Interviewer: The target is an SRPBCC domain-containing protein from Actinomycetota: MGDRRRAPGRAGRSRRAREGRGEVSTDGTAAIELERHIAARPETVFSYLTDPARFARWQGIDAELDPRPGGAFRFRTTAHPHYVASGRYVEVEAPTRIVFTWGWEDSPDLGEAQQGLPPGSSTVEVDLVADGDGTLLRLRHSGLPSETACRFHTTGWETTLNLVLADLSG

The starting minibinder is: MWEELKEEIRRKIAEADTADEALVIALVELARRPPYGPIFFPVMIAVSALIDDDTTPDEFFELFTEEVEEELEQ

In silico complex, binder last:
């Protein structure tokens, strides 16, 4: 809403006046949630989160994945400028649930959407529910500091989950 | 070849309901092809800053392809 009636053109339009999803605050309480049906068994989907070779098919390279509570979680994006994401696993219940923390290691190339999100500062929860011969994947990424961060990570997760789907079809 | 990929992207984004969805579809096509994988984040960041709820599919396509072409020139 927000706008001042009768304004010619789109003066004063604000995107936050639309159907903003979920609550966003300046202290990093924003979260995103998504679901995806994947035509593979939960064990197979689980391996995309824990096996470096499969992880490289959708998220990134040079992955250090120690999938146990407290174990290291760290990788470098395949695309330039090769951002580094890192955190630690919190819960690992094969093949149905993984929780790990997430943030971006400091670099001069970090954009606005990644700033304010240091390693370990946010949480990713993934639940894998058997659904016929496939899996219903549910992902929640919480602790994001802004709507800009939410949009960036939503686009990133949706794109990379589609890469998992493509990899499994090939 | 970029021209063939460009036409595939045009076809696939026709199914998108929003510019954000179109961006995901188009980015998947870049990421699946090794010559274009490296420009994924620059394109995602630049295009994301330019689109909104009012962006039409044709406007999205022009913005996206222009940004890819700029990145390829580097």

Designer: Nothing here is measured; all structures and effects come from a structure prediction model.

Interviewer: In the first round, is predicted binding gained or reduced with F41W and I45K?

Designer: Greatly reduced. In the binder's third helix, W41 keeps phenylalanine's contacts with target T77, A79, Y83 and F152. But I45 lies against target F152, whereas K45 leaves it and only grazes Y83, D109 and G111. Trading a hydrophobic contact for a charge may be costly, though the bulkier tryptophan could also contribute.

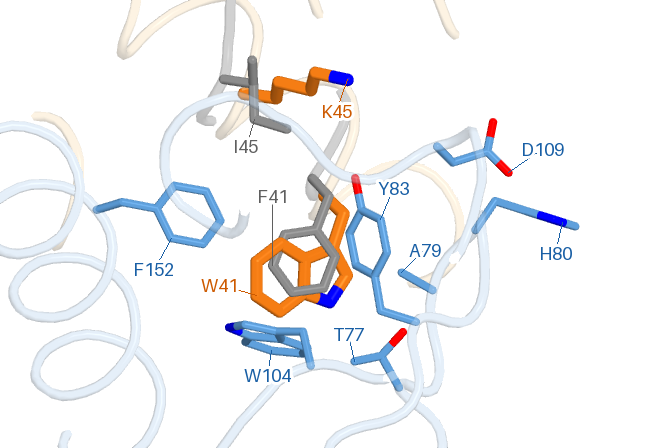
F41W and I45K near target T77, A79, Y83 and F152, with old side chains gray, new ones orange and target residues blue. Dashes in these pictures mark polar contacts in a single prediction; the text goes by what most predictions agree on, which may be fewer bonds.

Interviewer: Do D52E and D54N do anything to predicted binding?

Designer: Yes, they weaken it. Neither binder loop position holds a steady target contact before or after. The binder repositions, but the contacts don't explain the loss.

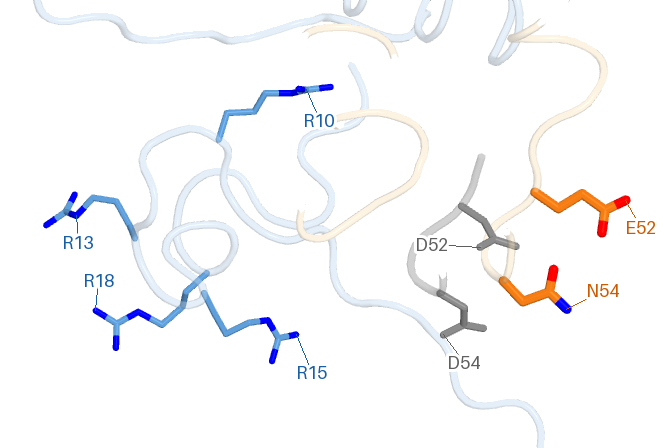
D52E and D54N with target R10, R13, R15 and R18.

Interviewer: Describe the change in predicted affinity from V28I, F41P and D52A.

Designer: It falls sharply, and the model cannot place the binder confidently. In the baseline, V28 on the second helix meets target T159 and N162, and D52 has no steady partner. I suspect F41P most, since it removes a well-connected ring and puts proline in a helix.

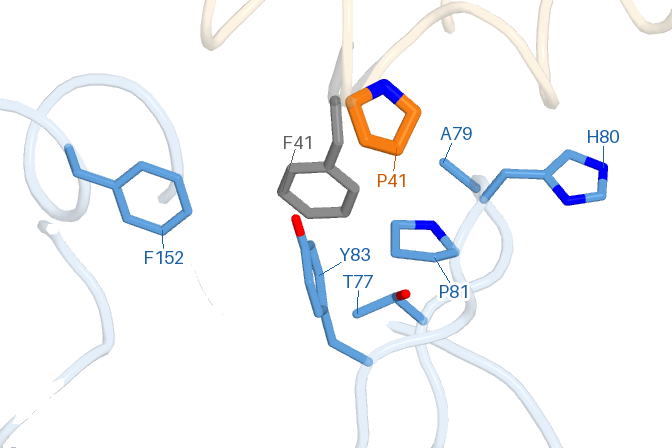
F41P, laid onto the earlier design's pose, with target T77, A79, Y83 and F152.

Interviewer: What consequence do M44Q and A46S have for modelled binding?

Designer: It becomes stronger, making this the baseline. Q44, in the third helix, keeps methionine's contacts with target F152 and T155 and adds a hydrogen bond to the F152 backbone. Position 46 stays off the interface, so the new amide is the likelier cause. The binder also moves, losing its hydrogen bonds from P38 to target H80 and from S48 to target R151, along with F41's contact with A79.

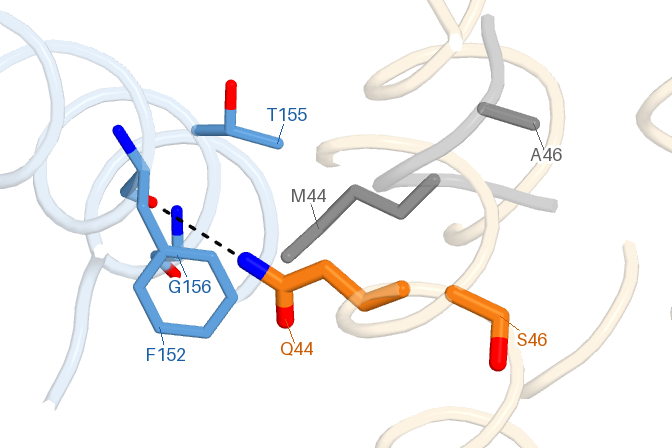
M44Q and A46S with target F152, T155 and G156.

Interviewer: Is a variant with E15R, G37K and P42A predicted to bind worse than that baseline?

Designer: No, better, and all three substitutions carry forward. R15, in the first helix, has no steady contact, and K37 merely brushes target A79, where glycine brushed Q59 and G60. P42 rested against target Y83, but A42 forms a backbone-to-backbone hydrogen bond with H80. Alanine has the backbone NH that proline lacks, which may allow this. As the binder resettles, P38 regains its H80 bond and I45 reaches target P81.

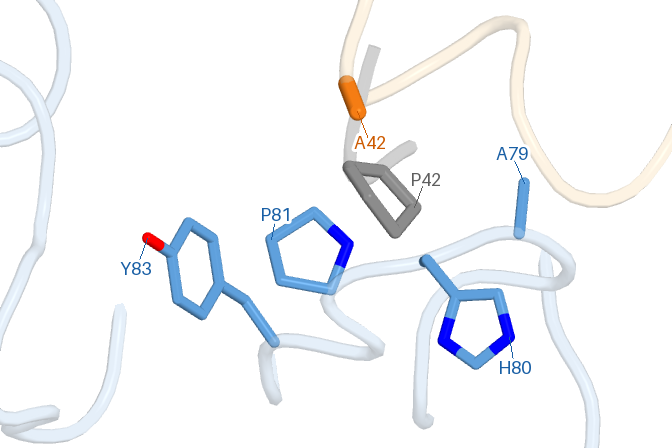
P42A with target A79, H80, P81 and Y83.

Interviewer: Do L23E, R32K and F41M gain or reduce predicted binding?

Designer: They reduce it greatly. In the second helix, E23 still meets target T155, and K32 skims L163 as arginine did. But F41 spans target T77, A79, H80, P81, Y83 and F152, while M41 keeps only T77. The H80 backbone bonds and I45's contact with P81 vanish too. A flexible chain probably cannot replace the broad ring, though the new charge at 23 may also hurt.

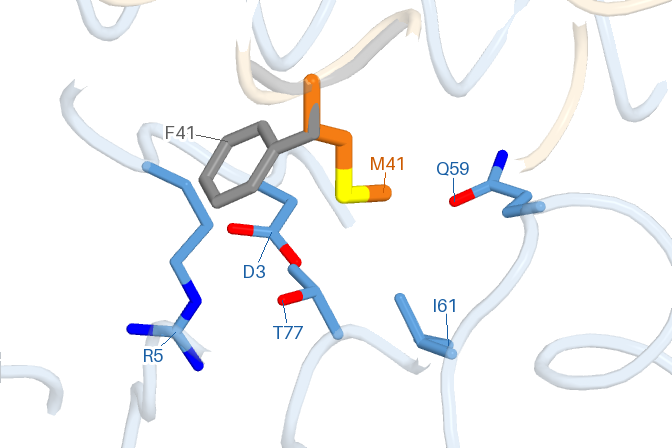
F41M, with the old binder laid onto the new pose, near target Q59, I61 and T77.

Interviewer: Do R32V and I51M affect modelled binding at all?

Designer: Not really, so the baseline stays. V32 glances off target L163, as arginine does, and also A166. In the loop, M51 just reaches target R151, where isoleucine has no steady contact. Both positions seem peripheral.

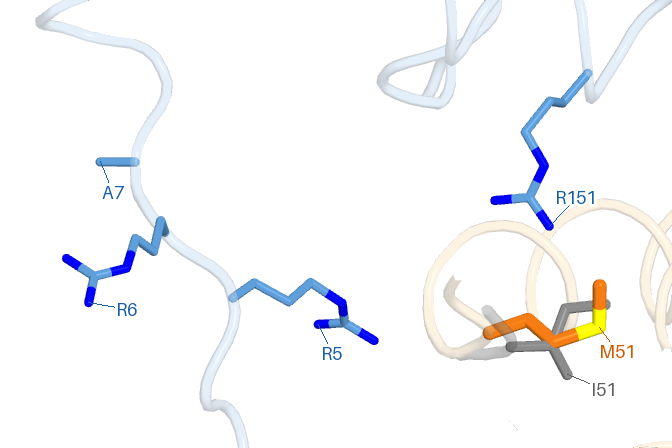
I51M with target R5, R6, A7 and R151.

Interviewer: How does predicted affinity change with V28A, D52Q and E66D?

Designer: It falls a long way. A28 keeps target N162 but loses T159, presumably being too short. Q52 gives up the contact that D52 now makes with target P8. Position 66, in the fourth helix, stays clear of the target. Either lost contact could matter.

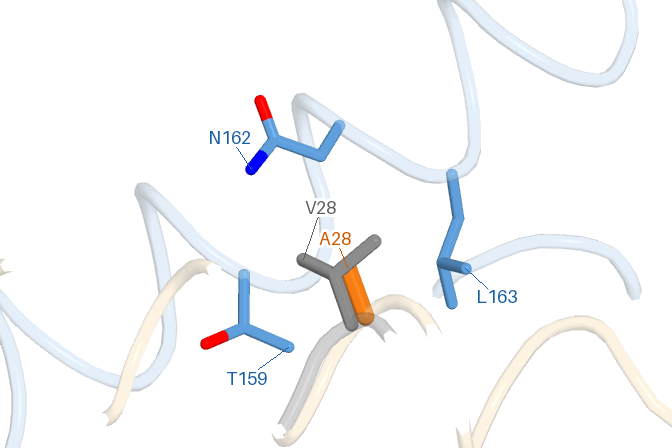
V28A with target T159, N162 and L163.

Interviewer: What follows from L23Y, A42Y and L63I?

Designer: Predicted binding becomes much weaker. Y23 adds target R151 to its T155 contact, and position 63 has no partner either way. Y42 leans on target H80 and P81, but the backbone bonds from binder 38 and 42 to H80 disappear, as does I45's contact with P81. Tyrosine may hold that loop too far away, and new hydrogen bonds from Q44 to target T155 and I51 to R151 don't compensate.

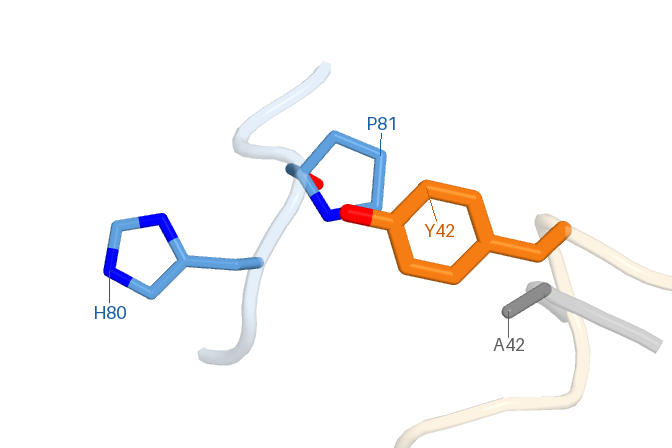
A42Y with target H80 and P81.

Interviewer: Is the D20L, V28I and P38V variant expected to bind worse than the baseline?

Designer: Yes, far worse. D20, in the second helix, forms a salt bridge with target R151; leucine touches R151 and T155 but cannot pair with the charge. That is my leading suspect, since I28 and V38 preserve their contacts. The binder also moves, taking I45 off target P81, while Q44 and S48 gain hydrogen bonds to T155 and R151.

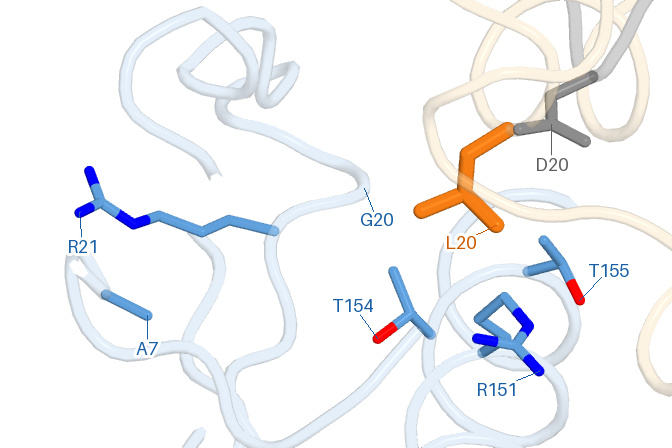
D20L with target R151, T154 and T155.

Interviewer: Is modelled binding gained or reduced with F40K, I45L and T55Q?

Designer: Reduced. F40, in the third helix, rests on target A79, whereas lysine only grazes Q59 and T159. L45 keeps target Y83 and F152 but swaps P81 for Q114, and loop position 55 remains unengaged. Although K37 gains a hydrogen bond to the target's R57 backbone, the H80 bonds break, suggesting a poorer fit against that loop.

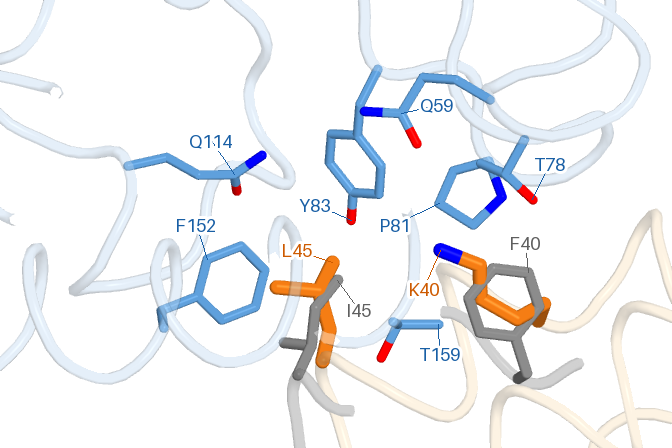
F40K and I45L with target Q59, P81, Y83, Q114, F152 and T159.

Interviewer: Do Q44M and A49D do anything to predicted binding?

Designer: Yes, they weaken it. M44 touches target F152, T155 and G156 but cannot make glutamine's hydrogen bond. D49 brushes target G111 and E112 instead of R6, bringing like charges close. Binder F40 picks up Q59 and F41 trades F152 for F75, while the H80 bonds are lost. This supports glutamine at 44, though D49 may share the blame.

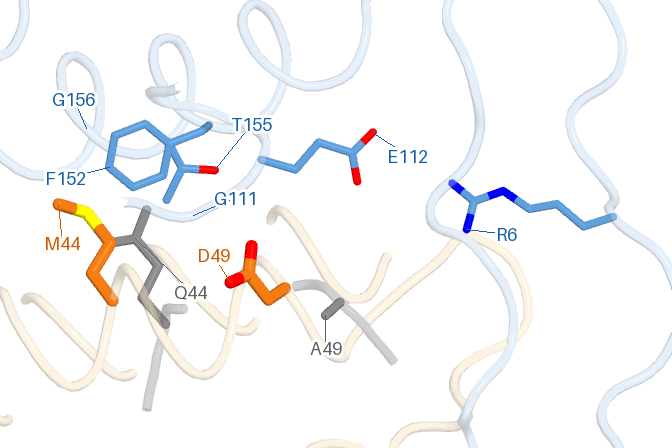
Q44M and A49D with target R6, G111, E112, F152, T155 and G156.

Interviewer: Describe what A42L and A49V do to predicted affinity.

Designer: It falls. Like tyrosine, L42 contacts target H80 and P81 but loses the backbone bond, and I45 slips off P81. V49 gives up a faint touch on target R6, while I51 gains a hydrogen bond to R151. Again, bulk at 42 seems to obstruct a close approach.

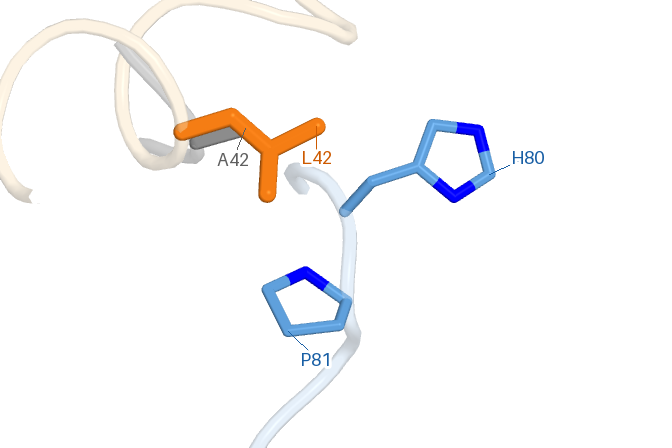
A42L with target H80 and P81.

Interviewer: What consequence do F40L, I45M and I51L have in the model?

Designer: Binding is predicted to be much weaker. L40 hardly reaches target A79. M45 keeps Y83 and F152 but leaves P81 for G111 and Q114. L51's backbone bonds to target R151, yet A42 loses H80. Side-chain shape appears to matter here, since these substitutions all remain hydrophobic.

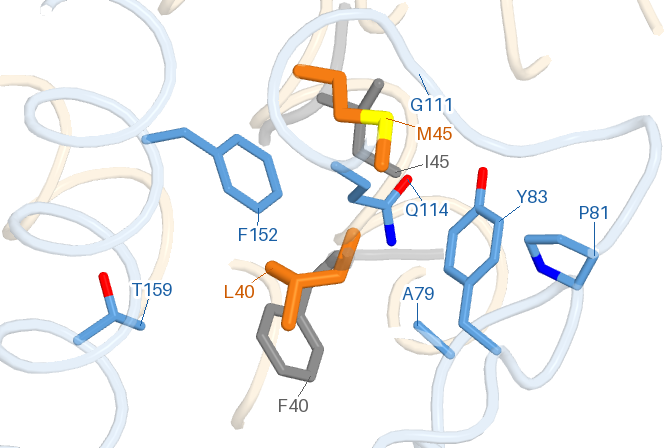
F40L and I45M with target A79, P81, Y83, G111, Q114 and F152.

Interviewer: Is F40L with F41Q and E59D predicted to be worse than the baseline?

Designer: Yes, much worse. L40 again just skims target A79, and binder position 59, in the fourth helix, makes no steady contact. Q41 retains target T77, A79 and Y83 but loses H80, P81 and F152. A42's bond and I45's P81 contact also go. A polar amide probably suits the aromatic neighbours poorly.

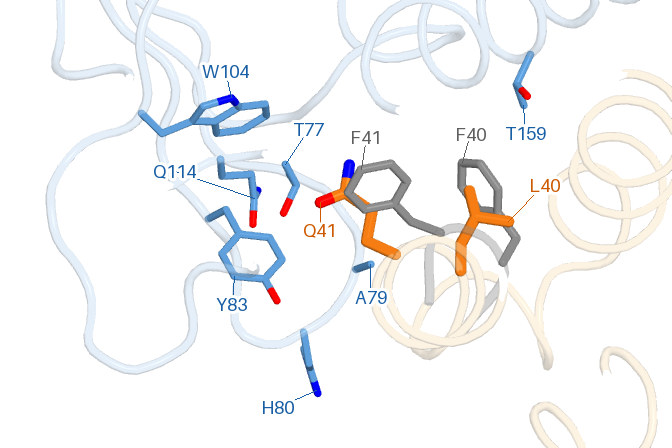
F40L and F41Q with target T77, A79, H80 and Y83.

Interviewer: Do F41G, A42P and T65A gain or reduce predicted binding?

Designer: They reduce it severely. Without a side chain, G41 only grazes target A79. P42 touches H80 but loses the backbone bond, consistent with its missing NH. P38 settles against H80, I45 leaves P81, and position 65 stays unengaged. Losing the ring and restoring proline could both be costly.

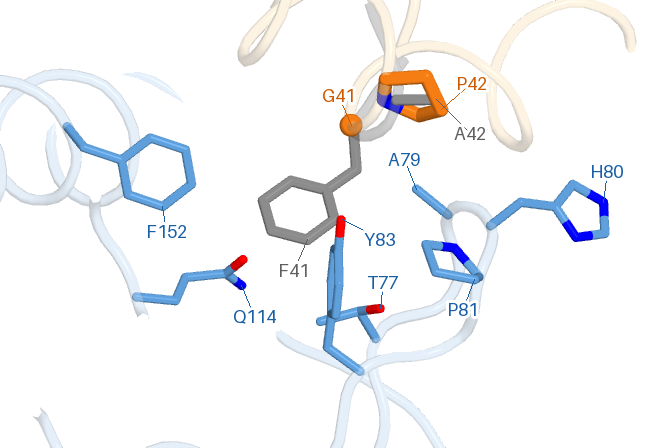
F41G and A42P with target T77, A79, H80, P81, Y83 and F152.

Interviewer: Which design comes out best overall?

Designer: The one carrying E15R, G37K, P42A, M44Q and A46S. It is predicted to bind far better than the start, with a confidently modelled interface: MWEELKEEIRRKIARADTADEALVIALVELARRPPYKPIFFAVQISVSALIDDDTTPDEFFELFTEEVEEELEQ

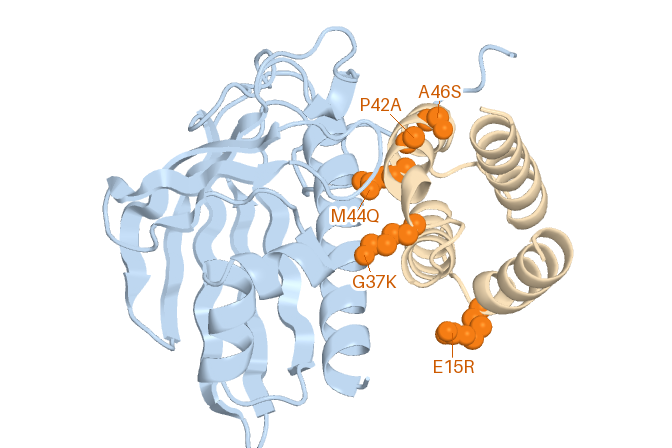
The final complex, with the target pale blue, the binder pale orange and side chains that differ from the start as orange spheres.

Interviewer: What does this target want from a binder?

Designer: The predictions favor phenylalanine at binder position 41, set among target T77, A79, H80, P81, Y83 and F152, supported by F40 against A79 and I45 against P81, Y83 and F152. They favor a small alanine at 42, with the backbones of 38 and 42 bonded to target H80, and glutamine at 44 bonded to the F152 backbone.

In the binder's second helix, hydrophobic L23, V24, V28 and A31 cover the target helix from T155 to L163. Acidic D20 and D53 pair with target R151, and D52 meets P8.

The predictions argue against replacing F40, F41 or I45, putting proline or bulk at 42, shrinking V28, or removing D20's charge. Because the substitutions come in groups, each of these preferences is an inference.